# Redesigning a minibinder against ribonuclease P protein

The target is the ribonuclease P protein component from Actinomycetes.

Target sequence: MRRSADFQQTVRRGARGGRDTLVVHLTTSTDPGPPVVGLVVSRAVGNAVTRNRVKRRLRALVTARLGDVPDGSLLVVRAQPAAARSSSGELGRDLDRALTTARRRLTGRDEHRAPA

Starting binder: SREEEIERIRAELRELLEEAEEALRAGELFSRERPIAEDIVLVHEIFALIHRLKAAEAGEPPRPAILDFVGIGFDAPPEETRREFLAALREALQ

Here is the predicted structure of the unmutated complex.
Amino acid sequence: MRRSADFQQTVRRGARGGRDTLVVHLTTSTDPGPPVVGLVVSRAVGNAVTRNRVKRRLRALVTARLGDVPDGSLLVVRAQPAAARSSSGELGRDLDRALTTARRRLTGRDEHRAPA
Amino acid sequence: SREEEIERIRAELRELLEEAEEALRAGELFSRERPIAEDIVLVHEIFALIHRLKAAEAGEPPRPAILDFVGIGFDAPPEETRREFLAALREALQ
């Protein structure tokens, strides 16, 4: 089956939650298994040492929250440049808030898609 | 059965790889003319399926996973991001 632009725009985009230090993209997989999370830390965040530090922190923060990510979920956590200058506490708070926003948008998407 | 699951995952992966290949040929993948989130989600779907396929082929139960998209920044020029994606894909399929 070939995905059309209209269909894929609704399903593929997933639900986004953005904060100063990171953005999350949450979508539902056809696979009902445990969640799979992708970490994206681009060159805009810094040099290799900085990127590895941010990745380590994000990995730890996500690991601590895997139990709260529903089965059948695909989650991408993308660091923003501000992550390089932020504490783990700030990253964790941004992650929690971004996930809350993305989850709300994902579950509310169908409810808000039928305006007259 | 495990063999039925492996084949289902392979079929789904084939479908996504064909979608990515078509987008590459059309110059659409990572083009900045469409929301980058669509491309990020497609890339993640592909790598999540590869991860799941490898576990199933090894007889391992599915587990939560955190994947690091080494080398793919999504903020580079489209051609560079495409090269990064293809390199990461080649490594993952080994």

All structures and binding effects here come from computation, not measurement.

## L67->Y/D75->N

This variant is predicted to lose much of the starting design's affinity. Originally, binder L67 pairs its backbone with target V37 and L39, while binder D75 hydrogen-bonds to target S42 and A44. The variant cannot be placed reliably on the target, so contacts cannot explain the loss.

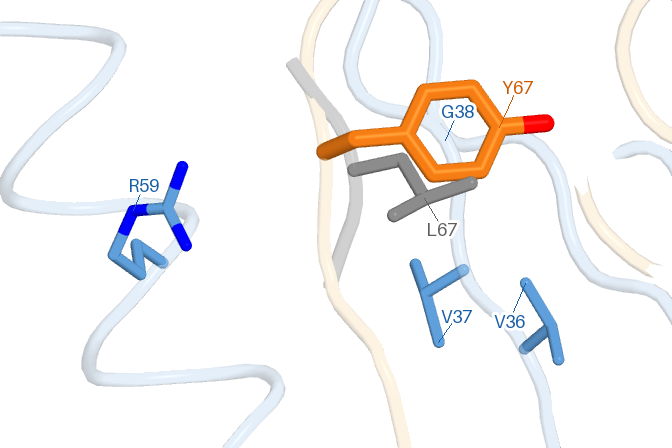
L67->Y, with the old side chain gray, the new one orange, and target V36, V37, G38 and R59 blue. Here and below, any dashes link polar atoms that lie close in one sampled model; some don't hold up in repeat predictions, and the text doesn't count them.

## A37->Q/A76->Q

The modelled binder associates less readily than the starting design. Both alanines only graze the target, whereas Q37 rests against target H25 and Q76 hydrogen-bonds to target R43. Elsewhere, binder E12 loses its hydrogen bond to target T30 and approaches the like-charged D31, which may offset the gains.

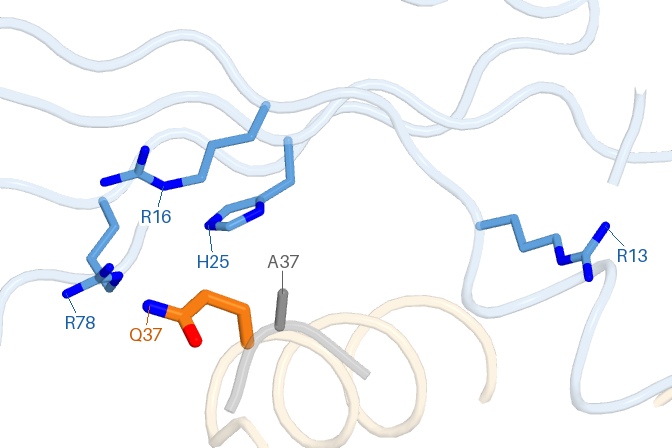
A37->Q beside target R13, R16, H25 and R78.

## L42->E/E80->W

Here the predicted interaction is greatly weakened. The replacements put a charge on the binder's second helix and remove E80's salt bridge to target R43. No dependable model of the complex emerges, leaving the cause open.

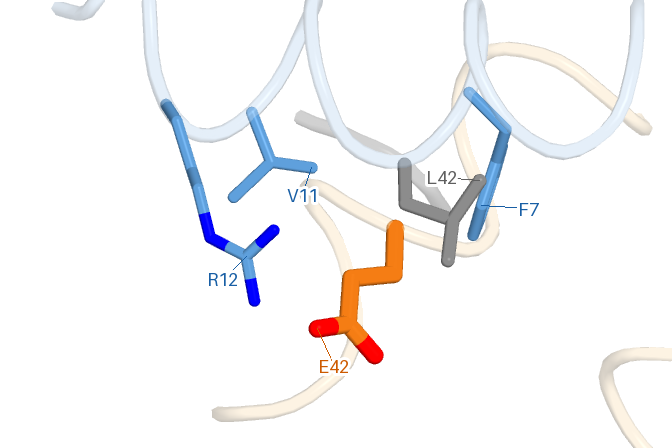
L42->E near target F7, V11 and R12.

## H44->D/R63->E

With these replacements, the target is expected to be held more weakly. Binder H44 hydrogen-bonds to the backbone of target V36 and L75 and nestles among V36, V37, L74 and V76. Aspartate keeps only the V76 contact, and its short, charged side chain probably suits this greasy patch poorly. Binder position 63 stays peripheral.

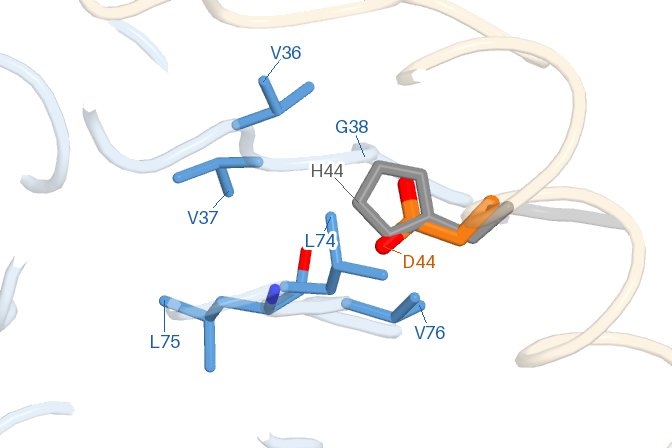
H44->D among target V36, V37, L74, L75 and V76.

## V70->S/E80->T

This form of the binder grips more tightly in the prediction. Binder V70, in a loop, has no stable partner, but the small, polar serine hydrogen-bonds to the backbone of target V41 and touches K55. T80 gives up the salt bridge to target R43, which therefore seems dispensable. Both replacements carry forward.

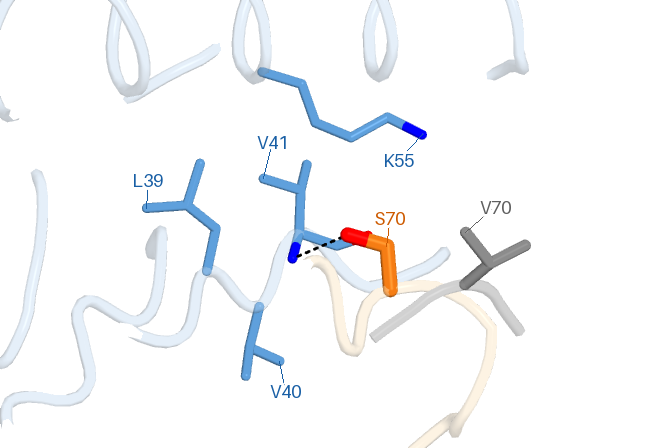
V70->S beside target L39, V40, V41 and K55.

## E45->R/E84->R

Against the target, this variant is computed to perform better than the best design so far. On the second helix, R45 retains glutamate's contact with target L74, and its longer side chain adds hydrogen bonds to target T27 and the backbone of V11 and T28. That may outweigh the change at binder position 84, where a salt bridge with target R43 becomes a meeting of like charges. Both arginines are kept.

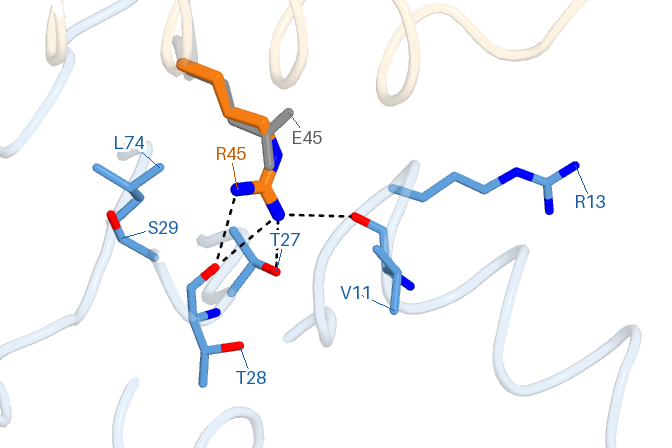
E45->R with target V11, T27, T28 and L74.

## A37->W/L67->W

This variant is predicted to lose a great deal of affinity. W37 trades alanine's contact with target R13 for R16, V23, H25, V76 and R78, while binder P35 and E38 also let go of target R13. W67 preserves the strand pairing. Bulk at position 37 may displace its neighbors, though neither tryptophan is tested alone.

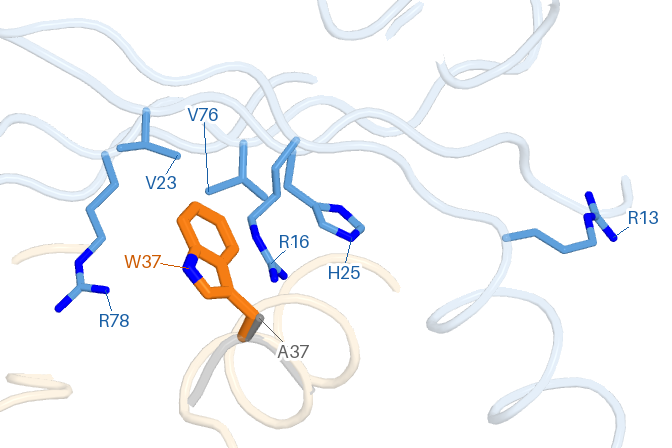
A37->W amid target R13, R16, V23, H25, V76 and R78.

## A37->N/A65->F

The modelled binder associates far less readily than the best design so far. N37 leaves target R13 for H25 and a hydrogen bond to R78. On the binder's strand, A65 makes backbone hydrogen bonds to target P35 and V37, but F65 keeps only the V37 link, suggesting that the ring frays the pairing.

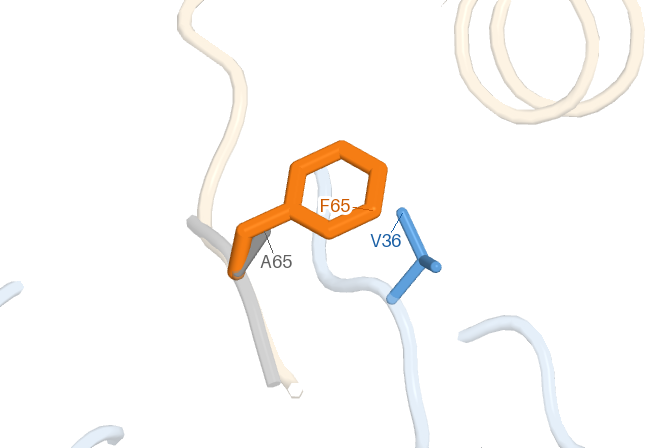
A65->F next to target V36.

## I40->Q/A65->W

The computed interaction is sharply weakened. Binder I40 sits against target V76 and R78, which the polar glutamine hardly touches. W65 adds contact with target V36 but, like phenylalanine, loses the backbone bond to target P35. Either loss could contribute.

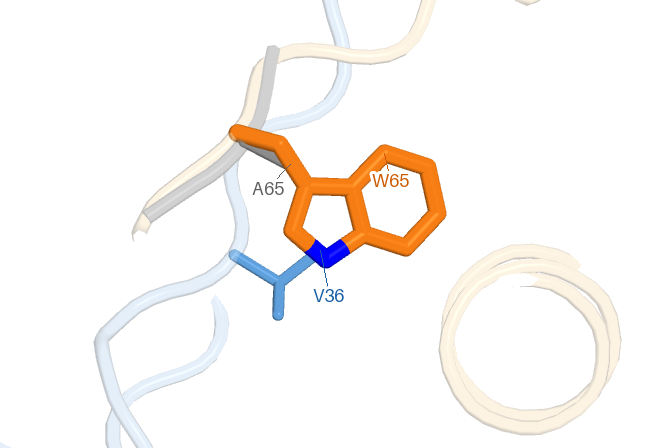
A65->W next to target V36.

## A37->T/R52->M

With this pair, the predicted hold on the target is weaker. Neutral methionine cannot reproduce binder R52's salt bridge to target D31 and lies against target P34 instead. T37 shifts from target R13 to H25, and binder P35 and E38 lose their R13 contacts too, so the cost may be shared.

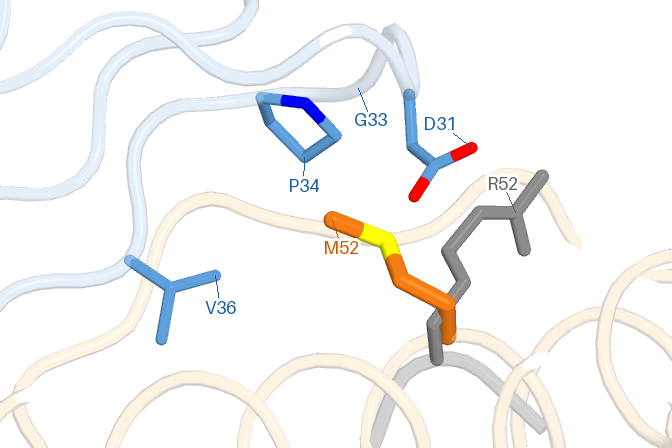
R52->M near target D31, G33, P34 and V36.

## E5->R/F69->L

This form is expected to grip the target more tightly. Binder E5, on the first helix, has no lasting contact, whereas the oppositely charged R5 forms a salt bridge with target D31. L69 keeps phenylalanine's contact with target G38 and backbone bond to L39, and also meets the hydrophobic V40. Although binder R45 loses its hydrogen bond to target T27, the pair carries forward.

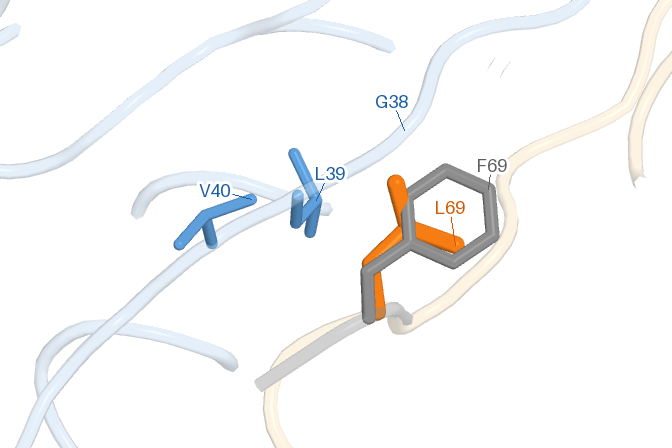
F69->L against target G38, L39 and V40.

## P35->A/I36->E

In the prediction, this variant performs on par with the best design so far. E36 turns a glancing contact with target R78 into a salt bridge, while A35 loses most of proline's contact with target R13. The effects may cancel, and neither replacement is kept.

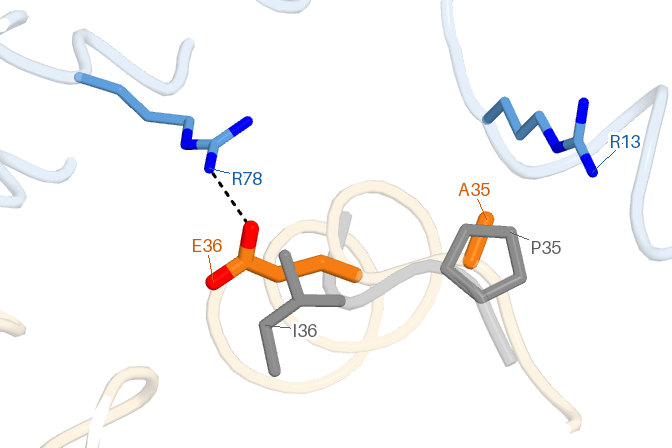
P35->A/I36->E with target R13 and R78.

## R45->K/A48->I

This variant is predicted to suffer a large drop in affinity. K45 still touches target L74 and adds T27, while I48 keeps alanine's contacts with target V36 and L74. Nearby, however, binder H44 loses its hydrogen bond to target V36 and its packing against V36 and V37. The branched isoleucine, one helical turn away, may wedge it off the surface, but lysine could also contribute.

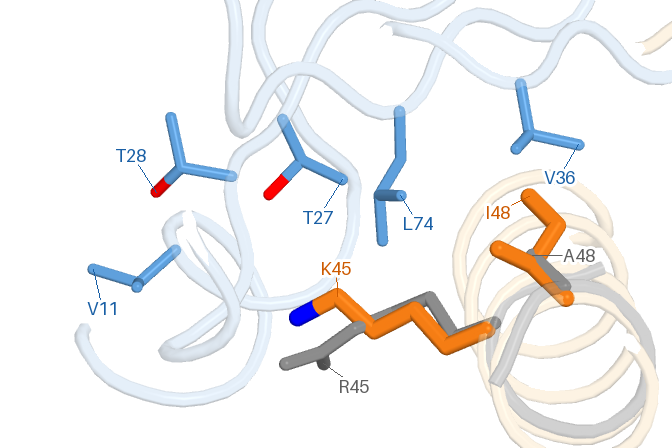
R45->K/A48->I facing target V11, T27, T28, V36 and L74.

## I36->Q/P62->E

The modelled binder associates about as readily as the best design so far, which stays in place. Q36 gives up only a faint contact with target R78, and E62 leans on target P34 as proline does.

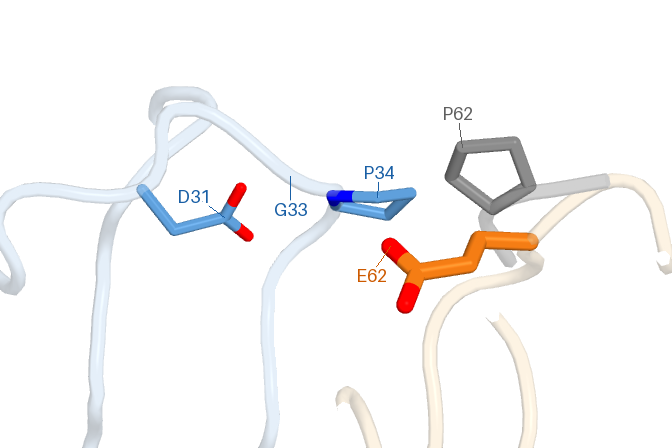
P62->E near target D31, G33 and P34.

## L49->M/A65->R

The predicted interaction is roughly preserved, and the pair is not adopted. M49 makes fuller contact with target S29 and reaches L74, but binder R52 loses hydrogen bonds to the backbone of target D31 and G33. R65 touches target V36 and keeps the backbone bonds to both P35 and V37, so a long, flexible side chain apparently fits here.

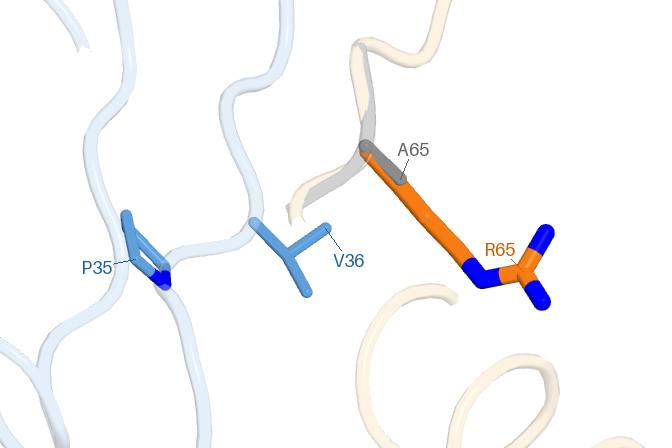
A65->R beside target P35 and V36.

## F74->Y/D75->H

With these loop replacements, the target is expected to be held about equally tightly. Y74 covers target V40 as phenylalanine does. H75 stays against target S42, hydrogen-bonding to it in place of aspartate's bond to the R43 backbone. The exchange looks even, and neither is retained.

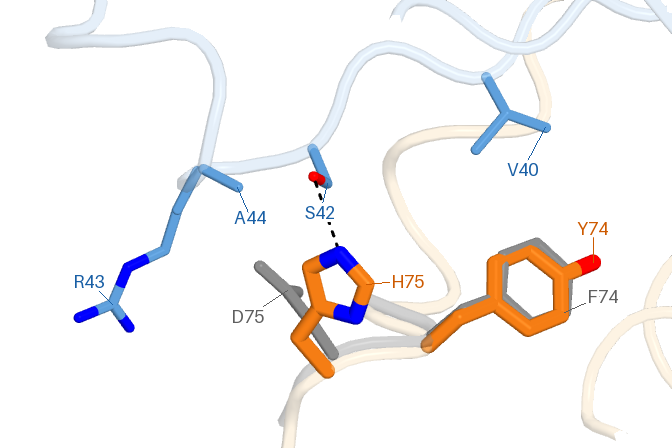
F74->Y/D75->H with target V40, S42, R43 and A44.

## P61->R/P62->A

This form grips about as tightly in the model and is not carried forward. Binder position 61 has no consistent partner either way, and A62 maintains the contact with target P34, so neither proline appears essential.

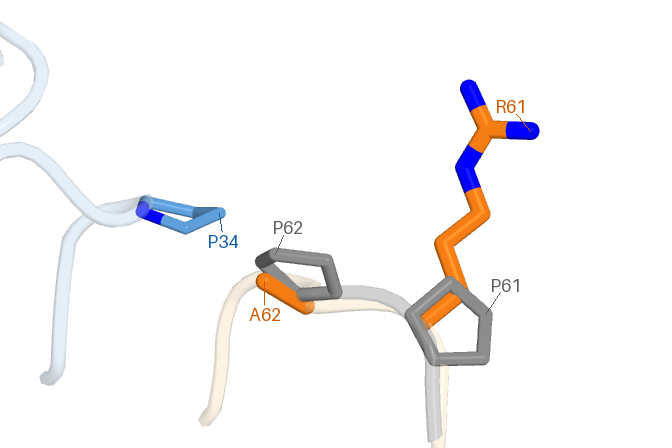
P61->R/P62->A near target P34.

## The final design: E5->R/E45->R/F69->L/V70->S/E80->T/E84->R

The best design overall has a confidently modelled interface and is predicted to bind far better than the start.

Final sequence: SREERIERIRAELRELLEEAEEALRAGELFSRERPIAEDIVLVHRIFALIHRLKAAEAGEPPRPAILDLSGIGFDAPPETTRRRFLAALREALQ

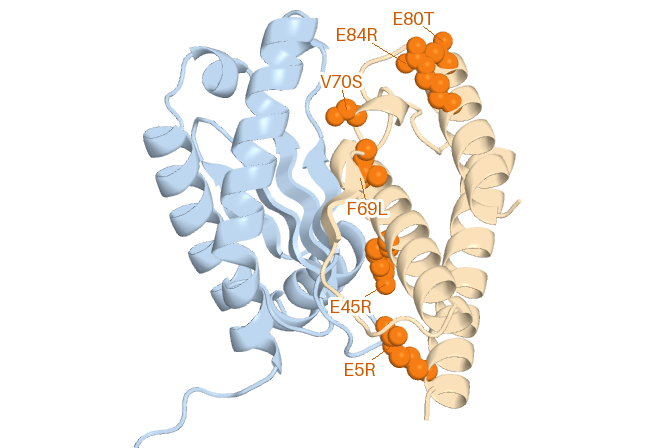
The final complex, with the target pale blue, the binder pale orange and side chains that differ from the start as orange spheres.

## What this target wants

The predictions favor a binder strand at positions 65 to 68, paired with the backbone of target P35, V37 and L39. Along it, hydrophobic I66 meets target V62 and acidic D68 meets target K55. Just beyond, the preferred design has leucine at 69 against target V40 and serine at 70 bonding to target V41.

On the binder's second helix, the models favor hydrophobic I40, hydrogen-bonding H44, long R45 and small A48 over the patch formed by target V36, L74 and V76. Binder arginines at 5 and 52 complement target D31, while binder E38 complements target R12 and R13. Binder positions 36, 49, 61, 62 and 74 look more forgiving.

Because replacements come in pairs, individual preferences remain inferences. Still, the predictions argue against enlarging binder A37 or A48, placing aromatic rings at 65 or 67, making 40 polar, putting an acid at 42 or 44, or removing the positive charge at 52.